An asparagine on a helix of the bacterial endoribonuclease YoeB lay at the heart of this site, between a lysine-rich stretch of helix and the N-terminal strand. The binder was a nanobody, numbered here sequentially along its chain. All structures and outcomes below are computational predictions, not experimental measurements.

Target sequence: MELRWSKNALKDIEYWKKTDSTKVKRIKELINNIVDSPYEGIGKPEPLRFEWTGYWSRRINSEHRLIYKYNEQYIEIVSCRYHYGK

Starting nanobody: QVQLAESGGGLVQPGGSLRLSCSASGGSGRLDYMGWYRQAPGKQRELVASIINDGGESTNYADSVKGRFTISRDNVEKRVYLEMNNLKPEDTAVYYCNAMSLNSVYWGQGTQVTVSS

The predicted pose of the binder on its target:
Amino acid sequence: MELRWSKNALKDIEYWKKTDSTKVKRIKELINNIVDSPYEGIGKPEPLRFEWTGYWSRRINSEHRLIYKYNEQYIEIVSCRYHYGK
Amino acid sequence: QVQLAESGGGLVQPGGSLRLSCSASGGSGRLDYMGWYRQAPGKQRELVASIINDGGESTNYADSVKGRFTISRDNVEKRVYLEMNNLKPEDTAVYYCNAMSLNSVYWGQGTQVTVSS
Repeated sequence: MELRWSKNALKDIEYWKKTDSTKVKRIKELINNIVDSPYEGIGKPEPLRFEWTGYWSRRINSEHRLIYKYNEQYIEIVSCRYHYGK
Repeated sequence: QVQLAESGGGLVQPGGSLRLSCSASGGSGRLDYMGWYRQAPGKQRELVASIINDGGESTNYADSVKGRFTISRDNVEKRVYLEMNNLKPEDTAVYYCNAMSLNSVYWGQGTQVTVSS
């Protein structure tokens, strides 16, 4: 499964690598679960609406979300820090 | 492309021990995350143990295996191991090796572990 990171998502994962590796572990576990079950599973999967239709969120914790879009060829990772919509 | 190959599965009595091994071959990307997942019949694939290279070696374990299973890694040979002690019937599953680079997720084909008297 290919992973495609937006510029913002790359900044977010590098932030976590430097500041809190537990978030890196959680994000990777969420990605593994998305591969197996794109719209069900851990992290309370929820669809996004409006201009983000087709994108989903998973909870990293109470404050932070993994925002992604799945298709059979790749997972697009849009962000993995803060809430959708800021 | 990275290929993952598991070995070390088999049939063991309750209370017994097994050691799983996984080797990664091919590809040019760094594998920052390696781990073991398992899937019992009729259940979703679940994390067993993972190890990440973050300046040291950080490990994570499912609650059901803490104190009984140990993950370790050989970064030079790109191998990951799972030492399983005090095995229980509920540990029966197909065990999958897992690895991630920045741009890819990889899974092995799995090795069967059966714990039965």

In the starting model, the binder's Tyr37, Asn98, Met100 and Trp107 surrounded that asparagine, the target's Asn32. CDR2 lay against the target's Ser21, Val24 and Lys25, while CDR3 made backbone hydrogen bonds to the target's Met1, Leu3 and Trp5. Each candidate was compared with the baseline, the best design up to that point.

## Candidate 1: Ser101Asn

Ser101Asn, in CDR3, was disfavored by the calculation. Serine and asparagine both only grazed the target's Leu3, so the contacts did not explain the result. The larger side chain may have suited the loop's own shape less well.

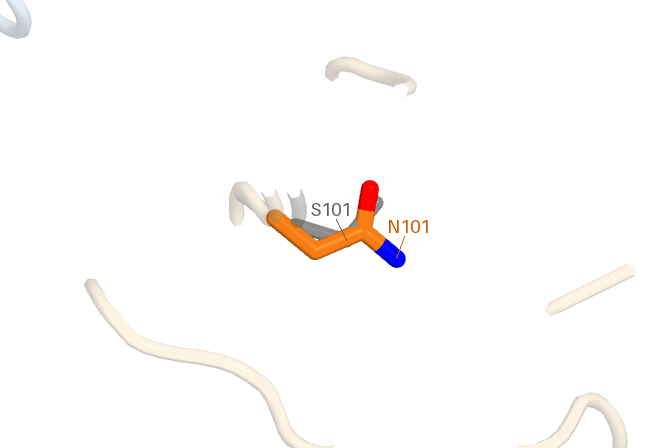
Ser101Asn, with no target residue near enough to draw; in the close-ups, old side chains are gray, new ones orange and target residues blue. Throughout, dashed lines are the polar contacts of just the one model drawn; a bond that most other predictions lack is treated as absent in the text.

## Candidate 2: Met100Ser/Leu102Phe

The calculation strongly disfavored Met100Ser/Leu102Phe, in CDR3, and no reliable pose emerged. Met100 had rested on the target's Lys28, Ile31 and Asn32, and Leu102 on its Trp5 and Leu10. Serine may have left a gap, or the rigid phenyl ring may have crowded its neighbors, but the two effects could not be separated.

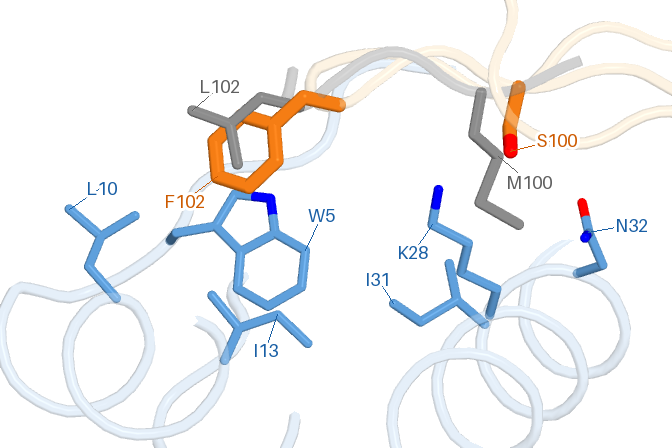
Met100Ser/Leu102Phe with the target's Trp5, Leu10, Ile13, Lys28, Ile31 and Asn32.

## Candidate 3: Leu102Val

Leu102Val was disfavored. Valine preserved the backbone hydrogen bond to the target's Trp5 but gave up leucine's packing against Trp5 and Leu10. One carbon shorter, it probably could not reach this hydrophobic patch.

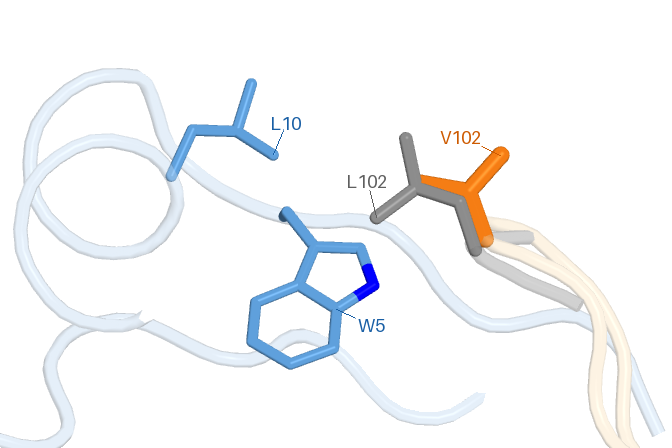
Leu102Val beside the target's Trp5 and Leu10.

## Candidate 4: Ile52Leu/Val105Ile

Ile52Leu/Val105Ile was strongly favored by the calculation and became the baseline. In CDR2, leucine lay against the target's Val24 and Lys25, as isoleucine had. In CDR3, Val105 had packed against the target's Leu3 and Val35. Ile105 packed against Met1, Leu3 and Ile31 instead, and kept the backbone hydrogen bond to Met1.

The extra carbon plausibly filled the space between strand and helix better, although neither swap was tested alone. The gain came even though the binder's Leu47 and Asn60 lost contact with the target's Glu29.

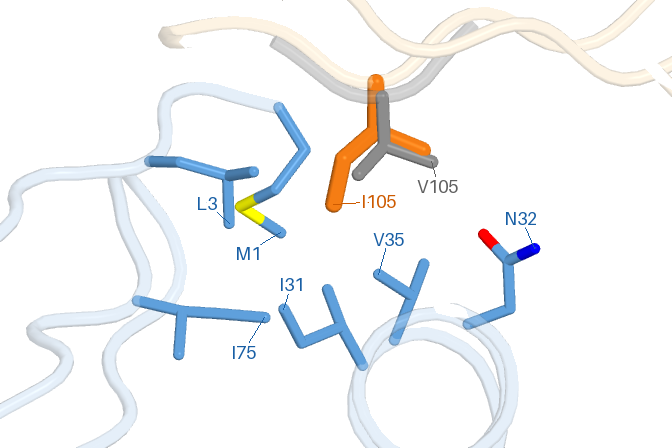
Val105Ile among the target's Met1, Leu3, Ile31, Asn32, Val35 and Ile75.

## Candidate 5: Met100Gln

The calculation favored Met100Gln, and it was carried forward. Methionine had only packed against the target's Lys28, Ile31 and Asn32. Glutamine let go of Ile31 but stayed against Lys28, and it formed hydrogen bonds to the Lys28 backbone and to Asn32. An amide on a chain of similar length seemed to suit this partly polar surface.

Elsewhere, the binder's Asp32 gained a salt bridge to the target's Lys17, and Leu47 and Asn60 regained the target's Glu29. These shifts may have contributed too.

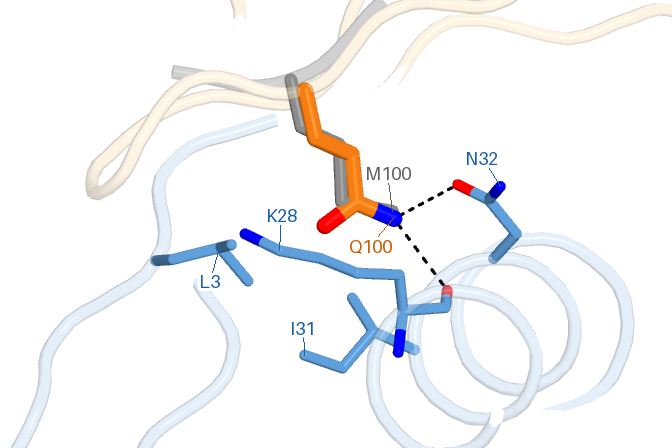
Met100Gln with the target's Leu3, Lys28, Ile31 and Asn32.

## Candidate 6: Asn103Thr

Asn103Thr, in CDR3, made no appreciable difference and was not kept. Both residues bonded to the target's Leu3 backbone through their own main chain, an interaction that need not depend on the side chain.

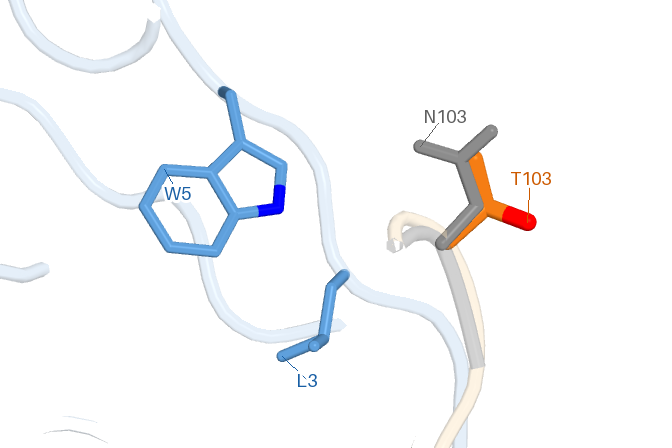
Asn103Thr near the target's Leu3 and Trp5.

## Candidate 7: Ile105Lys

Ile105Lys was heavily disfavored, leaving no trustworthy pose. In the current baseline, Ile105 nestled among the target's Met1, Leu3, Ile31 and Val35 and bonded to the Met1 backbone. Burying a charge among these nonpolar side chains would be costly, which probably accounted for the result.

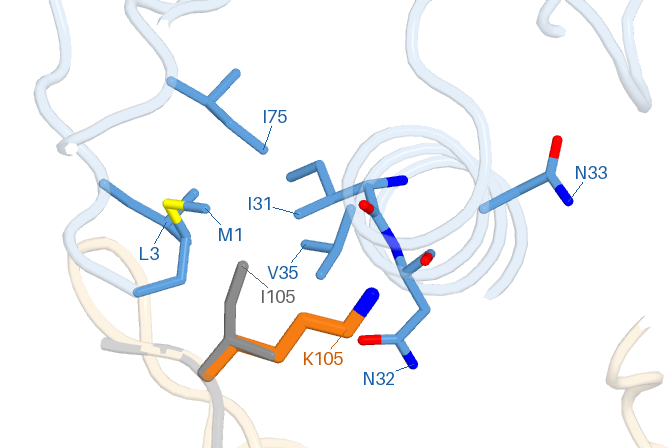
Ile105Lys, overlaid on the baseline pose, with the target's Met1, Leu3, Ile31, Asn32, Asn33, Val35 and Ile75.

## Candidate 8: Asp32Tyr

The calculation weighed heavily against Asp32Tyr, in the binder's CDR1, and could not place the nanobody with confidence. The swap removed the carboxylate that had paired with the target's Lys17. Because the starting design had docked without that salt bridge, the ring's bulk or a change in loop shape may also have mattered.

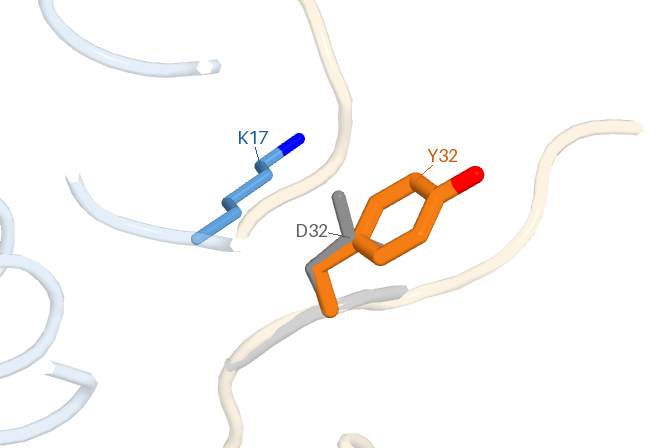
Asp32Tyr, overlaid on the baseline pose, beside the target's Lys17.

## Candidate 9: Asn103Ser

With Asn103Ser, the calculation showed no real preference, and the baseline stood. Serine made the same main-chain hydrogen bond to the target's Leu3, suggesting that the asparagine amide added little.

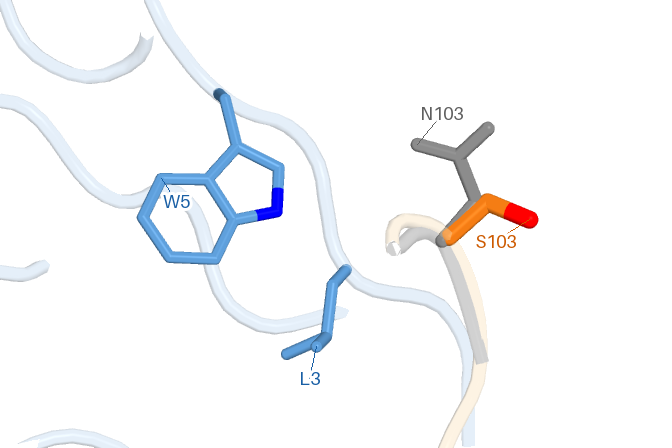
Asn103Ser near the target's Leu3 and Trp5.

## Candidate 10: Ser58Asp

Ser58Asp, in CDR2, was favored and joined the baseline. Serine had hydrogen-bonded to the target's Ser21. Aspartate retained that bond, leaned against the target's Lys25 and formed a salt bridge with it. A short acidic side chain apparently served both neighbors at once, outweighing the loss of the hydrogen bond from the binder's Asn60 to the target's Glu29.

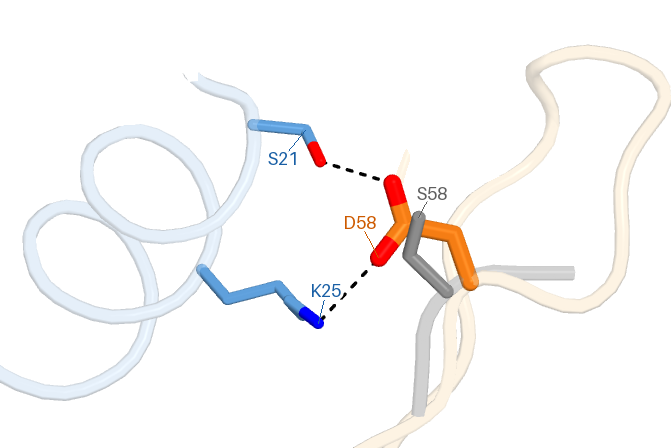
Ser58Asp with the target's Ser21 and Lys25.

## Candidate 11: Leu52Val/Thr59Ser

The calculation disfavored the CDR2 pair Leu52Val/Thr59Ser. Valine still touched the target's Lys25 but no longer reached Val24, while Ser59 kept threonine's backbone hydrogen bond to Lys25. The lost hydrophobic contact was the more obvious suspect, though a cost from Thr59Ser could not be excluded.

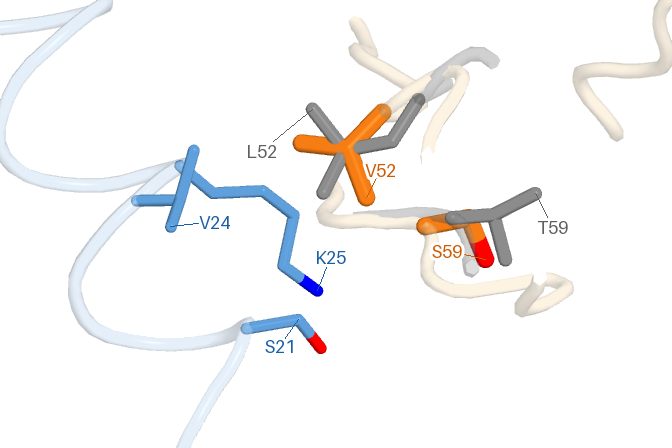
Leu52Val/Thr59Ser with the target's Ser21, Val24 and Lys25.

## Candidate 12: Asn103Thr

Asn103Thr, now on the baseline carrying Asp58, was again neutral and was set aside. The backbone pairing with the target's Leu3 persisted, and threonine's branched side chain brought no new contact.

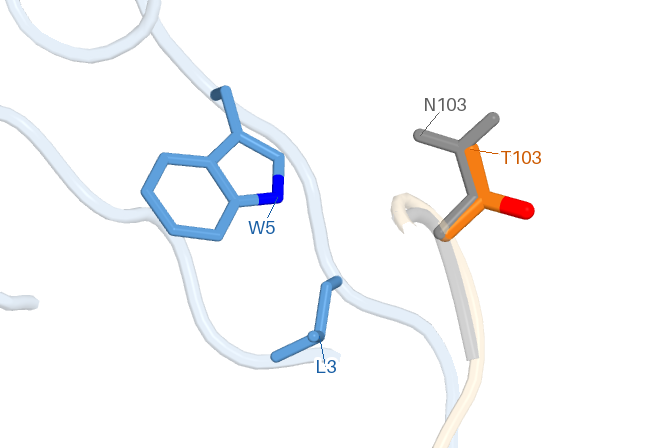
Asn103Thr alongside the target's Leu3 and Trp5.

## Candidate 13: Tyr33His

Tyr33His, in CDR1, was strongly disfavored by the calculation. Both rings lay against the target's Lys28, so the contacts alone did not account for so large a drop. Tyrosine's larger ring may have covered the lysine's hydrocarbon stem better than the smaller, more polar imidazole.

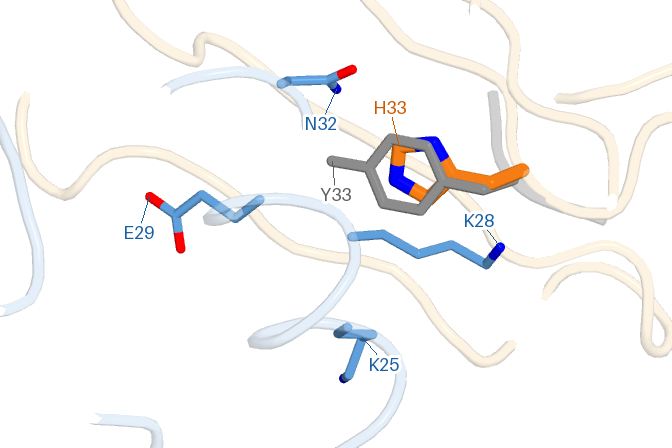
Tyr33His with the target's Lys25, Lys28, Glu29 and Asn32.

## Candidate 14: Asp32Gly/Leu52Arg

Asp32Gly/Leu52Arg was sharply disfavored, and the nanobody moved to a different pose. The binder's Asp32 had paired with the target's Lys17, and its Leu52 had rested on Val24 and Lys25. In the new pose, Arg52 lay against the target's Trp52, which Gly32 only brushed. Removing an acid and adding a base both plausibly worked against the lysine-rich original site, but neither could be singled out.

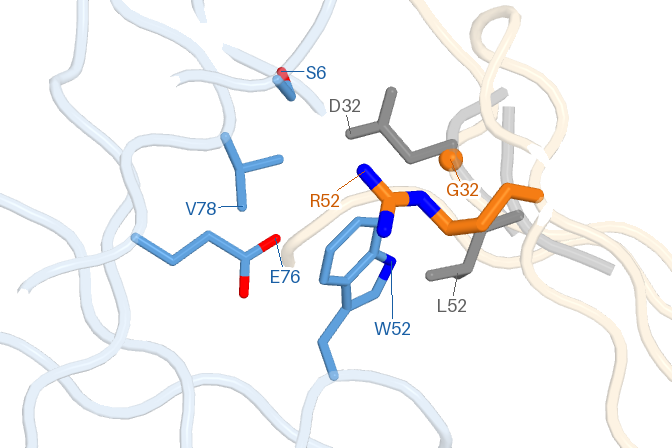
Asp32Gly/Leu52Arg, with the old binder overlaid on the new pose, near the target's Ser6, Trp52, Glu76 and Val78.

## Candidate 15: Asn103Ser

Retested on the Asp58 baseline, Asn103Ser was neither favored nor disfavored, so asparagine stayed. The main-chain bond to the target's Leu3 held once more, consistent with a position that accepted several small polar residues.

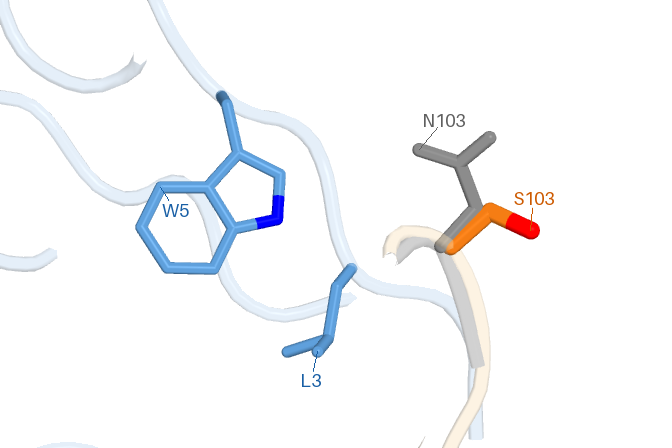
Asn103Ser alongside the target's Leu3 and Trp5.

## Candidate 16: Ser101Tyr

The calculation strongly disfavored Ser101Tyr and gave no dependable pose. Serine had made only glancing contact with the target's Leu3 and Lys28, so there was little direct interaction to lose. Together with the asparagine result, this suggested that CDR3 needed a small residue here to hold its shape.

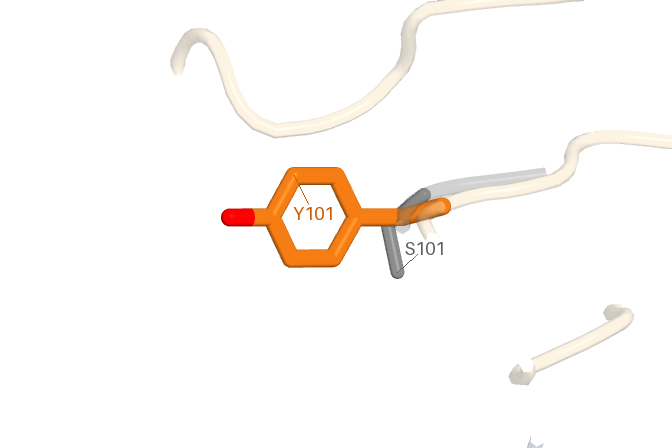
Ser101Tyr overlaid on the baseline pose, with no target residue near enough to draw.

## Candidate 17: Leu52Met/Leu102Val

Leu52Met/Leu102Val was disfavored. Methionine stayed on the target's Lys25 but traded Val24 for Lys28. Val102 again kept its backbone bond to the target's Trp5 while losing the packing against Trp5 and Leu10. Since Leu102Val had been disfavored alone on an earlier baseline, it might have explained the whole drop, leaving methionine's effect uncertain.

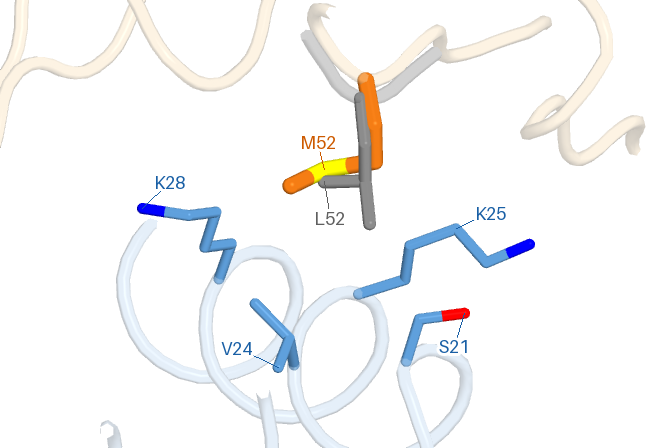
Leu52Met with the target's Ser21, Val24, Lys25 and Lys28.

## Candidate 18: Leu102Ile/Ser104Gly

Leu102Ile/Ser104Gly, in CDR3, came out about level with the baseline and was not adopted. Unlike valine, isoleucine preserved the packing against the target's Trp5 and Leu10 along with the backbone bond, suggesting that size mattered more than branching. Gly104, like serine, only skimmed the target's Met1 and Leu3. The binder's Gln100 picked up contact with the target's Ile31, without a net benefit.

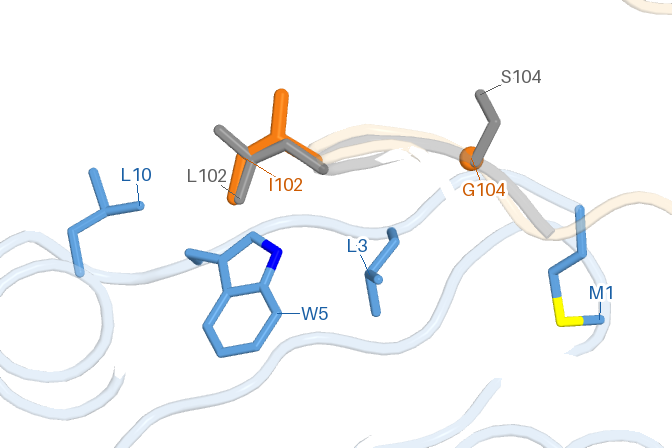
Leu102Ile/Ser104Gly with the target's Met1, Leu3, Trp5 and Leu10.

## The best design and what the site wanted

The best design was candidate 10, carrying Ile52Leu/Ser58Asp/Met100Gln/Val105Ile. The calculation strongly favored it over the starting nanobody and modelled its interface with confidence.

Final nanobody: QVQLAESGGGLVQPGGSLRLSCSASGGSGRLDYMGWYRQAPGKQRELVASILNDGGEDTNYADSVKGRFTISRDNVEKRVYLEMNNLKPEDTAVYYCNAQSLNSIYWGQGTQVTVSS

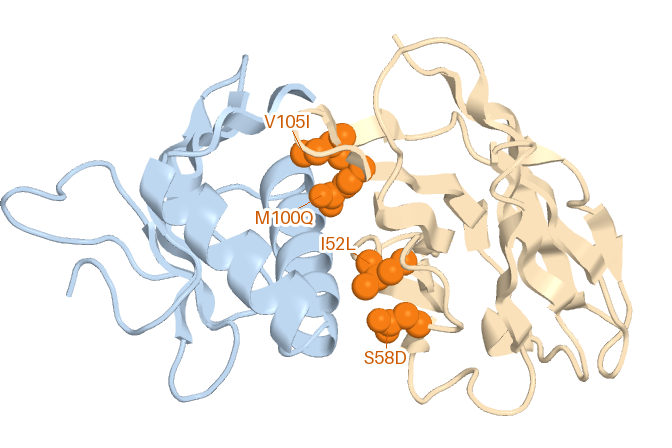
The final complex, with the target pale blue, the binder pale orange and side chains that differ from the start as orange spheres.

Along the target's N-terminal strand, the predictions favored backbone pairing supported by well-fitted aliphatic side chains. Binder position 105 suited isoleucine, among the target's Met1, Leu3, Ile31 and Val35. Position 102 needed the reach of leucine or isoleucine to meet Trp5 and Leu10. Position 103 accepted asparagine, serine or threonine.

On the helical face, the predictions favored glutamine at binder position 100, bonding to the target's Lys28 backbone and Asn32, and tyrosine at 33, against Lys28. Aspartates at binder positions 32 and 58 complemented the target's Lys17 and Lys25. Leucine at 52 covered Val24, though it was only ever varied alongside another swap. The binder's Tyr37, Asn98 and Trp107 around the target's Asn32, and its Arg45 paired with Asp36, remained in the interface but were never varied.

The predictions argued against a charge at binder position 105, a residue as short as valine at 102, histidine at 33 and larger side chains at 101. They also disfavored both candidates that gave up the binder's Asp32, one of which placed an arginine at 52, previously beside the target's Lys25.